Student: What is the target, and where does the binder sit on it?

Tutor: It is a cupin domain from Pseudomonadota. The site is a largely hydrophobic face of beta strands, bordered by loops and charged residues. All the structures and binding effects we discuss are predicted by computation, not measured.

Student: Here is the target sequence: MTAKNKPASPAYEVERIEVVLKTDDVLARVFTLVPGDKVPWHYHKLSSDHYFVLAGTLTITTELPADCVTLTPGERWRVDPQTHHEVSNQGDTPARFLLLQGVGGYDWIKVEK

And here is the starting design, a 65-residue helical minibinder: GEITEEELDNLSPPEMAERLFEYLKKNGELERFKKALKKISAKEKKIIFSPTFSLVIEILKKLLQ

Computed backbone of the complex, before any changes:
């Protein structure tokens, strides 16, 4: 069909996601989360997440291992493959962060809660 | 699912580093990123970076000074 494909419904919604680069094994994006936004519980089979906070505050909650960290600008955090995690803005200002994902094929596997 | 990107960039590690640098510069975010990079411990460097990431990060550090 040469017709305009409508965008598929997203797995979640946050204020903004900007793709900086995407190669076959590295994905670099900058996220903007307004207060209350979240990336719901999920995991990746192969890639690691590397979060670099640029503005606001960001909370990353994991299971197996269980952890909960709140990051401010100039801080970073790593989530390993297979680790279930949720990313949220529990503060009162917009949060911006760079997410570097890799190496290995990117996936996004929803965790049912 | 979560992302619907249809095309891949064909970038070497130096080209990845340059694109990240230019993006962060354009958005006035270089200092925050530089601060976050300085917090990577020696132990963590050994564990978290594949050869590809290590090279990209090393080049970025040189670009940031």
């Amino acid at each position: 069909m040469t017709a305009k494909n409508k965008p598929a419904s997203p797995a979640y919604e946050v204020e903004r996601i900007e793709v900086v680069l995407k190669t076959d094994d590295v994905l670099a994006r900058v996220f903007t989360l307004v207060p209350g936004d979240k990336v719901p519980w999920h995991y990746h089979k192969l890639s690691s997440d590397h979060y670099f906070v640029l503005a606001g505050t960001l909370t990353i909650t994991t299971e197996l291992p269980a952890d909960c960290v709140t990051l401010t600008p100039g801080e970073r955090w790593r989530v390993d493959p297979q680790t279930h995690h949720e990313v949220s803005n529990q503060g009162d200002t917009p949060a911006r962060f760079l997410l570097l994902q890799g190496v290995g094929g990117y996936d996004w596997i929803k965790v049912e809660k | 699912g979560e992302i619907t990107e249809e095309e891949l960039d064909n970038l070497s590690p130096p080209e990845m580093a340059e694109r990240l640098f230019e993006y962060l510069k354009k958005n006035g975010e270089l200092e925050r990123f530089k601060k976050a990079l300085k917090k990577i411990s020696a132990k963590e460097k050994k564990i978290i970076f594949s050869p590809t990431f290590s090279l990209v990060i090393e080049i970025l550090k040189k670009l940031l000074q």

I'll call the best design so far the template and compare each trial with it. The first edit is I57A. What happens?

Tutor: Binder I57, in the last helix, only grazes target L100. With alanine there, the design is less likely to bind, by the model. A57 makes no lasting contact with the target. So small a loss hardly explains the result, and isoleucine may also support the binder's own core. The template keeps I57.

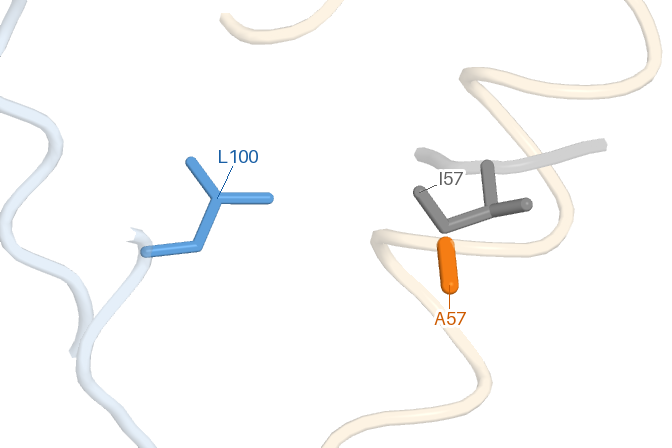
I57A near target L100, with the old side chain in gray, the new one in orange and the target's residues in blue. Only one of the repeated predictions is pictured each time, with dashes for its possible hydrogen bonds; some don't hold up in repeat predictions, and the text doesn't count them.

Student: What about A36F?

Tutor: Binder A36, in the third helix, lies against target F52 and G74, and its backbone hydrogen-bonds to that of G74. The edit is computed to be strongly unfavorable. F36 touches target F52 and R76, but the G74 bond is gone and the binder settles differently. The ring probably prevents the close approach that alanine allows, so A36 stays.

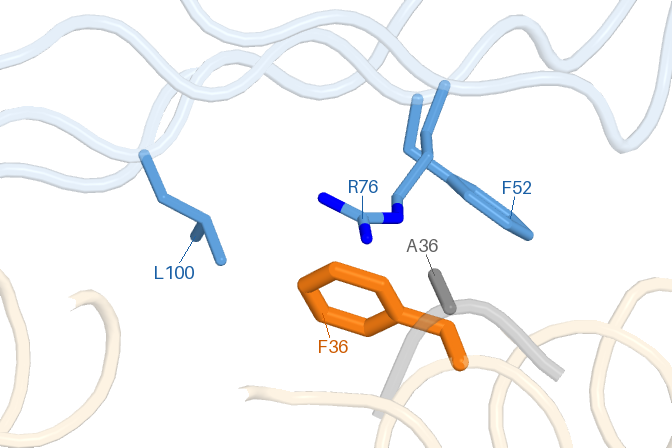
A36F with target F52, R76 and L100, the old binder laid onto the new pose.

Student: How does T52W fare?

Tutor: Binder T52, in the last helix, brushes target V26. The variant is much less likely to bind, by the model, which cannot place it reliably on the target. There may be no room for tryptophan beside that target loop. We keep threonine.

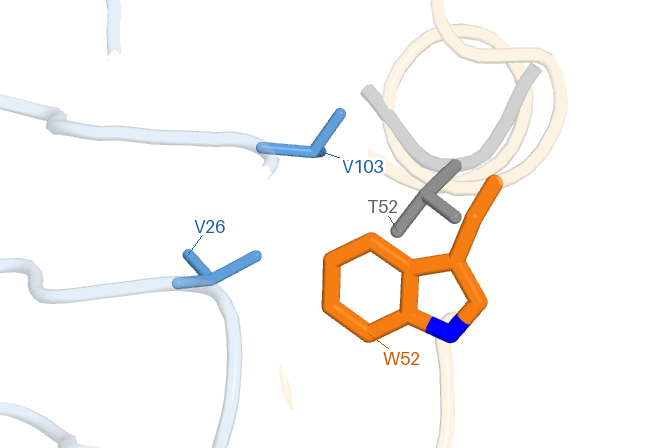
T52W near target V26 and V103, the variant laid onto the earlier design's pose.

Student: And E29D+L37K?

Tutor: Both are in the third helix. Binder E29 rests against target L54 and forms a salt bridge with R96, while binder L37 lightly touches target F52. Together the edits are computed to be very unfavorable and are dropped. D29 keeps both partners, K37 just reaches target E75, and the binder moves, losing contacts at target G74 and R76. A charge in place of a probably buried leucine is a plausible cause, but this trial cannot separate the edits.

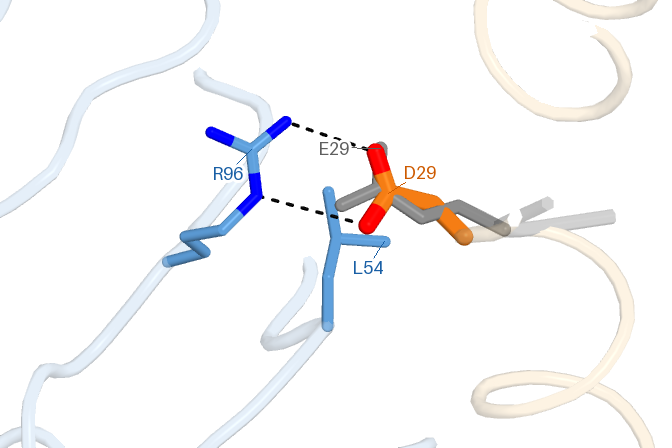
E29D with target L54 and R96.

Student: What does A36L do?

Tutor: It again replaces the alanine nestled against target F52 and G74. By the model, this design is far less likely to bind. No dependable arrangement of the complex emerges. Like phenylalanine, leucine is hydrophobic but seems too large for the gap, so alanine remains.

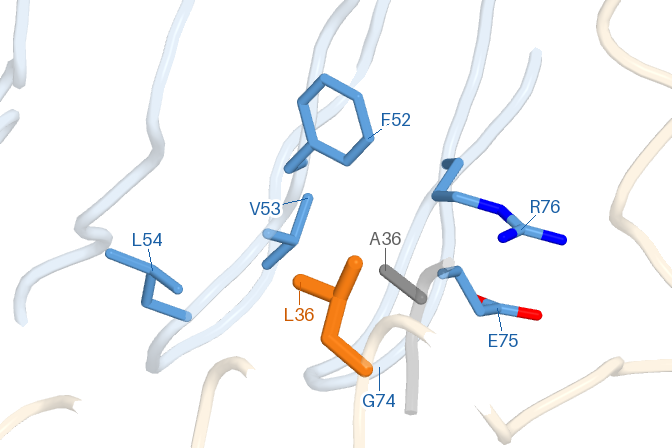
A36L beside target F52, L54, G74 and R76.

Student: Next is E44K.

Tutor: Binder E44, in the fourth helix, makes a salt bridge with target R76. Reversing its charge is computed to be unfavorable. K44 loses that bridge and has only a glancing contact with target D67. This arginine-bearing edge of the site probably prefers an acid, and the template keeps one.

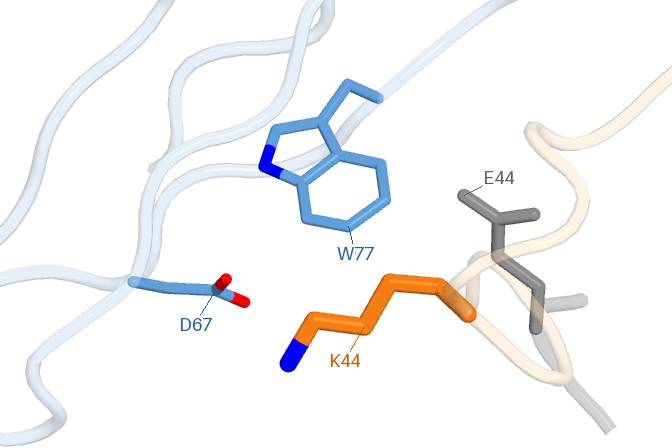
E44K with target D67 and W77, the old binder laid onto the new pose.

Student: What about R32E?

Tutor: Binder R32, in the third helix, lies across target L54 and P73. With glutamate, the design is more likely to bind, by the model, and it becomes the template. E32 touches the same residues, and binder K39 gains a hydrogen bond to the backbone of target G74. The contacts explain little, though a shorter side chain without positive charge may suit this lysine-rich helix better.

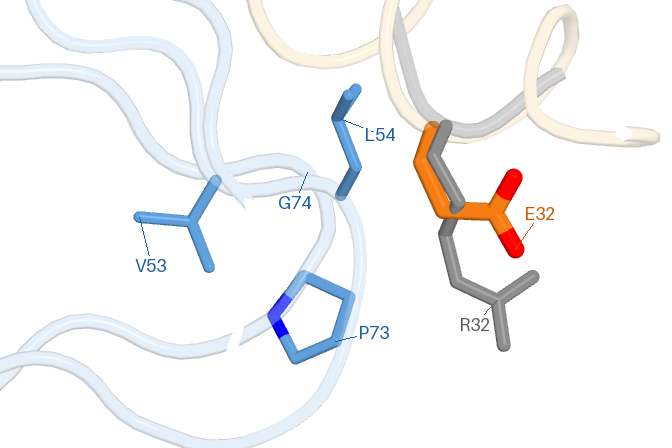
R32E with target V53, L54, P73 and G74.

Student: Then E2R+I3M?

Tutor: These sit in the binder's N-terminal tail. E2 hydrogen-bonds to target Y12 and Y106, touches W108 and pairs with R29, while binder I3 leans on target Y106. The pair is computed to be roughly neutral, so the template stands. Neither new residue holds a stable contact, which suggests that the tail's many interactions contribute little.

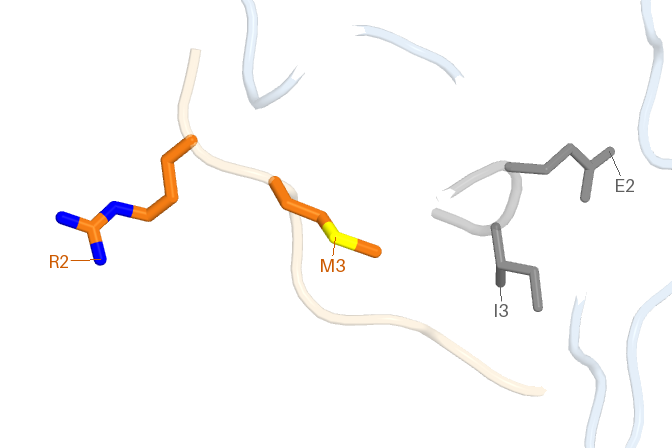
E2R+I3M, the old binder laid onto the new pose, with no target residue close enough to draw.

Student: How about M16Q+E32N?

Tutor: Binder M16, in the second helix, touches target L21 and T23, and binder E32 covers target L54 and P73. The combination is computed to be favorable, and both edits enter the template. Q16 still meets target L21 and adds a hydrogen bond to the K22 backbone. N32 keeps both neighbors and bonds to the backbone of target L54.

The binder also repositions: its E2 leaves target Y12 and R29, while its E5 pairs with target K22. Amide side chains are well suited to exposed backbone at strand edges, which may explain the gain, though neither edit can be credited alone.

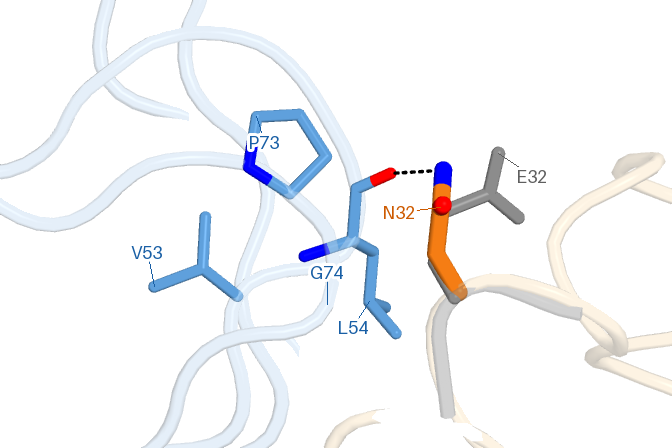
E32N with target V53, L54, P73 and G74.

Student: What follows from K39R+F53H?

Tutor: Binder K39 bonds to the backbone of target G74 and lies along R76. Binder F53, in the last helix, sits among target V26, H50, L100 and G102. The model makes this variant less likely to bind, so neither edit is kept. R39 trades its contacts for a salt bridge with target E75, and H53 retains only target V26 and G102. A smaller, more polar ring probably fills this hollow less well, but the lost backbone bond could matter too.

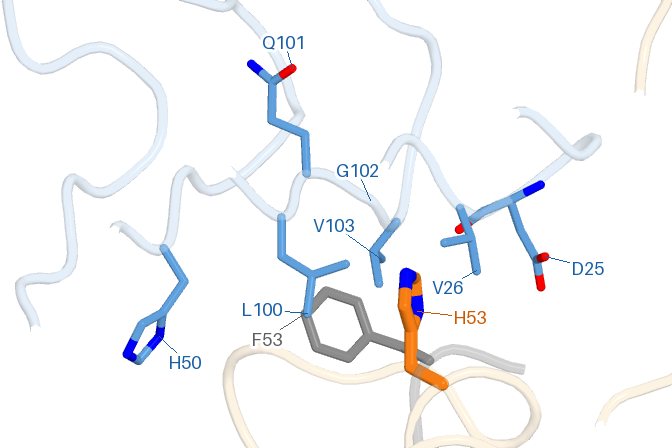
F53H with target V26, H50, L100 and G102.

Student: And L8Q?

Tutor: Binder L8, in the first helix, lies along target V19, V20 and L21. The design is about as likely to bind as before, by the model, and L8 stays. The binder adjusts so that Q8 touches target K22 and hydrogen-bonds to D24, while binder E2 regains its earlier partners. This end seems to have alternative resting places of similar value.

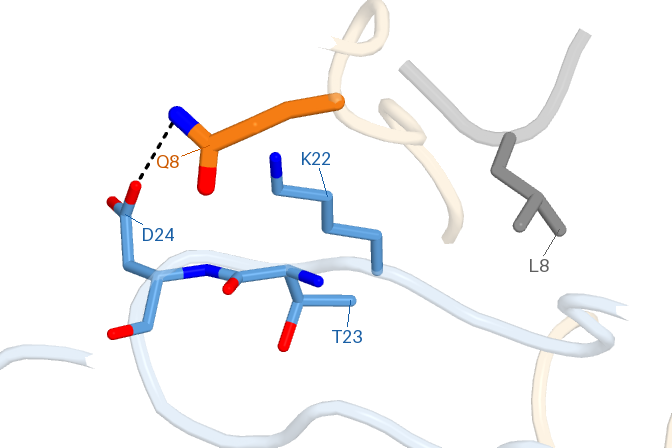
L8Q with target K22, T23 and D24, the old binder laid onto the new pose.

Student: What does Y23W change?

Tutor: Binder Y23, in the second helix, covers target E18, V20 and V30 and hydrogen-bonds to R96. Tryptophan is computed to be unfavorable and is not adopted. Of those partners, W23 keeps only V30. Tyrosine probably fits better because it offers both a ring for the valines and a hydroxyl for the charged rim.

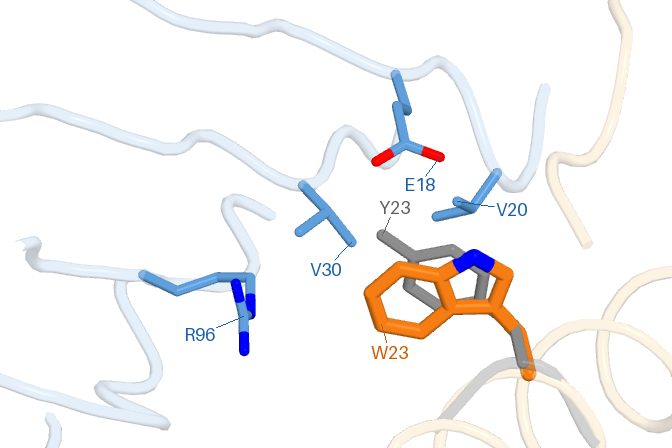
Y23W with target E18, V20, V30 and R96.

Student: Now L20I.

Tutor: Binder L20, also in the second helix, contacts target V20 and L98. The swap is computed to make little difference, so leucine stays. I20 meets target L21 and A28 instead, as the binder slides. This hydrophobic patch appears to accept either shape.

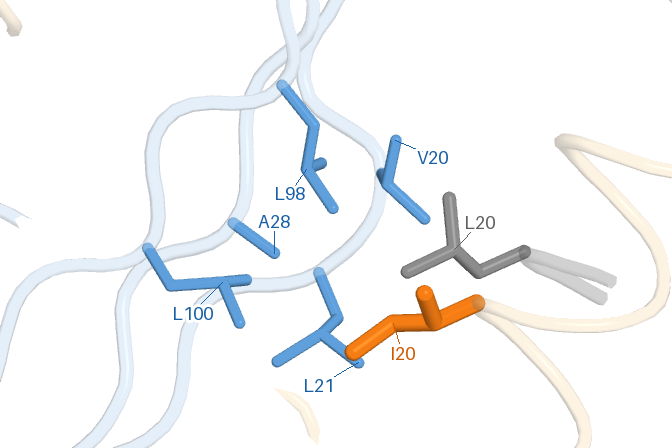
L20I with target V20, L21, A28, L98 and L100.

Student: What about D9Q+Y23W?

Tutor: Binder D9, in the first helix, has no persistent partner in the current template. Binder Y23 has its contacts with target E18, V20, V30 and R96. By the model, this pair is neither more nor less likely to bind, and the template is unchanged. Q9 makes a backbone hydrogen bond with target K22, touches T23 and bonds to D24. W23 meets target E18 and V20 but again lacks the R96 bond. Since Y23W alone is unfavorable, D9Q seems to compensate, although it is not tried by itself.

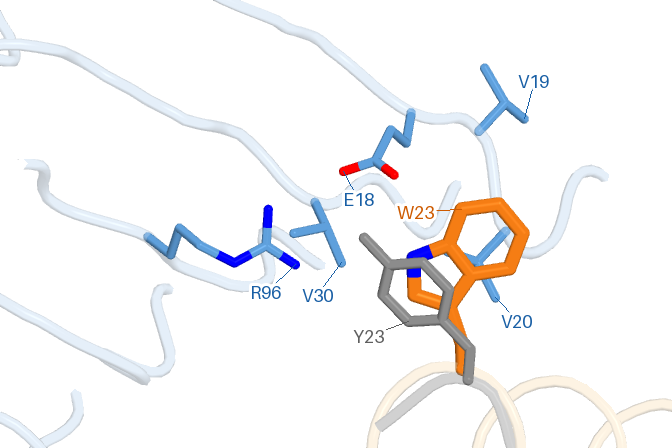
Y23W with target E18, V19, V20, V30 and R96.

Student: And L24Y+A36E?

Tutor: Binder L24, in the second helix, touches target L54. Binder A36 sits against target F52, G74 and E75, with its backbone bond to G74. These edits are computed to be highly unfavorable and are discarded. The model finds no trustworthy placement for the variant. Glutamate would bring bulk to a tight spot and negative charge near target E75, consistent with the other edits at 36, but tyrosine may share the blame.

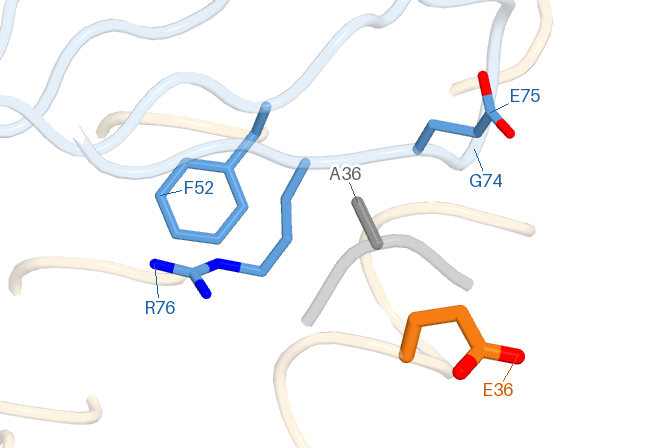
A36E near target F52, G74, E75 and R76, the variant laid onto the earlier design's pose.

Student: How does P13V do?

Tutor: Binder P13, at the start of the second helix, touches target T23. Valine is computed to be essentially neutral, and proline is retained. V13 keeps that contact, and binder T52 picks up target V26. Either compact nonpolar side chain seems adequate here.

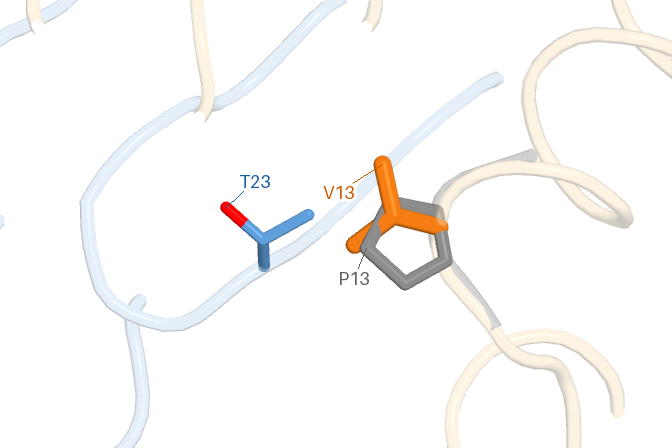
P13V with target T23.

Student: What about K35H+I40K?

Tutor: Binder K35 lies against target G74, and binder I40, in the loop after the third helix, covers target F52 and R76. The variant is less likely to bind, by the model, so both edits are left out. H35 still touches target G74, but K40 finds no regular partner. Binder K39 also loses its bond to target G74, and binder E44 its bridge to target R76. Lysine probably suits a spot between an aromatic ring and an arginine poorly, though its effect is not isolated.

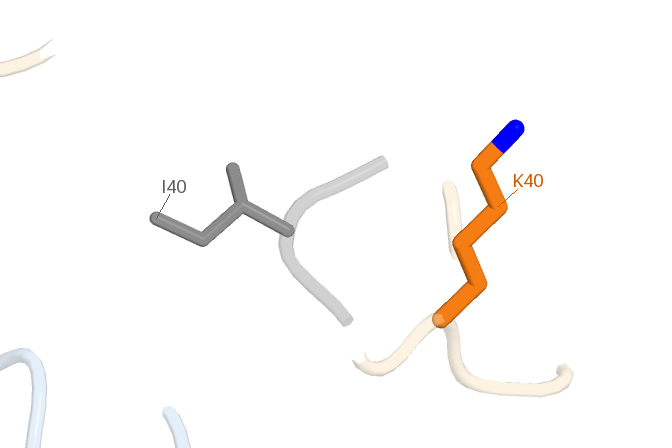
I40K, the old binder laid onto the new pose, with no target residue close enough to draw.

Student: Which design is best overall?

Tutor: The template from M16Q+E32N, which differs from the start by M16Q+R32N. By the model, it is more likely to bind than the starting design, and its interface is predicted with confidence.

Its sequence is: GEITEEELDNLSPPEQAERLFEYLKKNGELENFKKALKKISAKEKKIIFSPTFSLVIEILKKLLQ

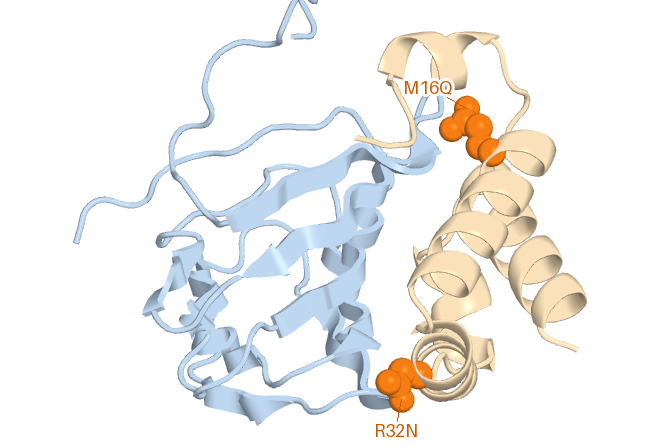
The final complex, with the target in pale blue, the binder in pale orange and the side chains that differ from the start as orange spheres.

Student: So what does this target want from a binder?

Tutor: The predictions favor hydrophobic cover over the strands. Binder L20, L24, F33, I40 and F53 supply it across target V20, F52, L54, L98 and L100, although L24 and I40 are edited only in pairs, as is F53, and F33 not at all. They favor a very small residue at binder 36, close to target F52 and G74, and tyrosine at binder 23.

Around the rim, they favor an acid at binder 44 facing target R76, and the amide pair at binder 16 and 32 reaching the backbone of target K22 and L54. The binder's tail and positions 8 and 13 appear tolerant. The predictions argue against bulk at binder 36 or 52, against trimming binder I57 to alanine and, more tentatively, against lysine at binder 37 or 40.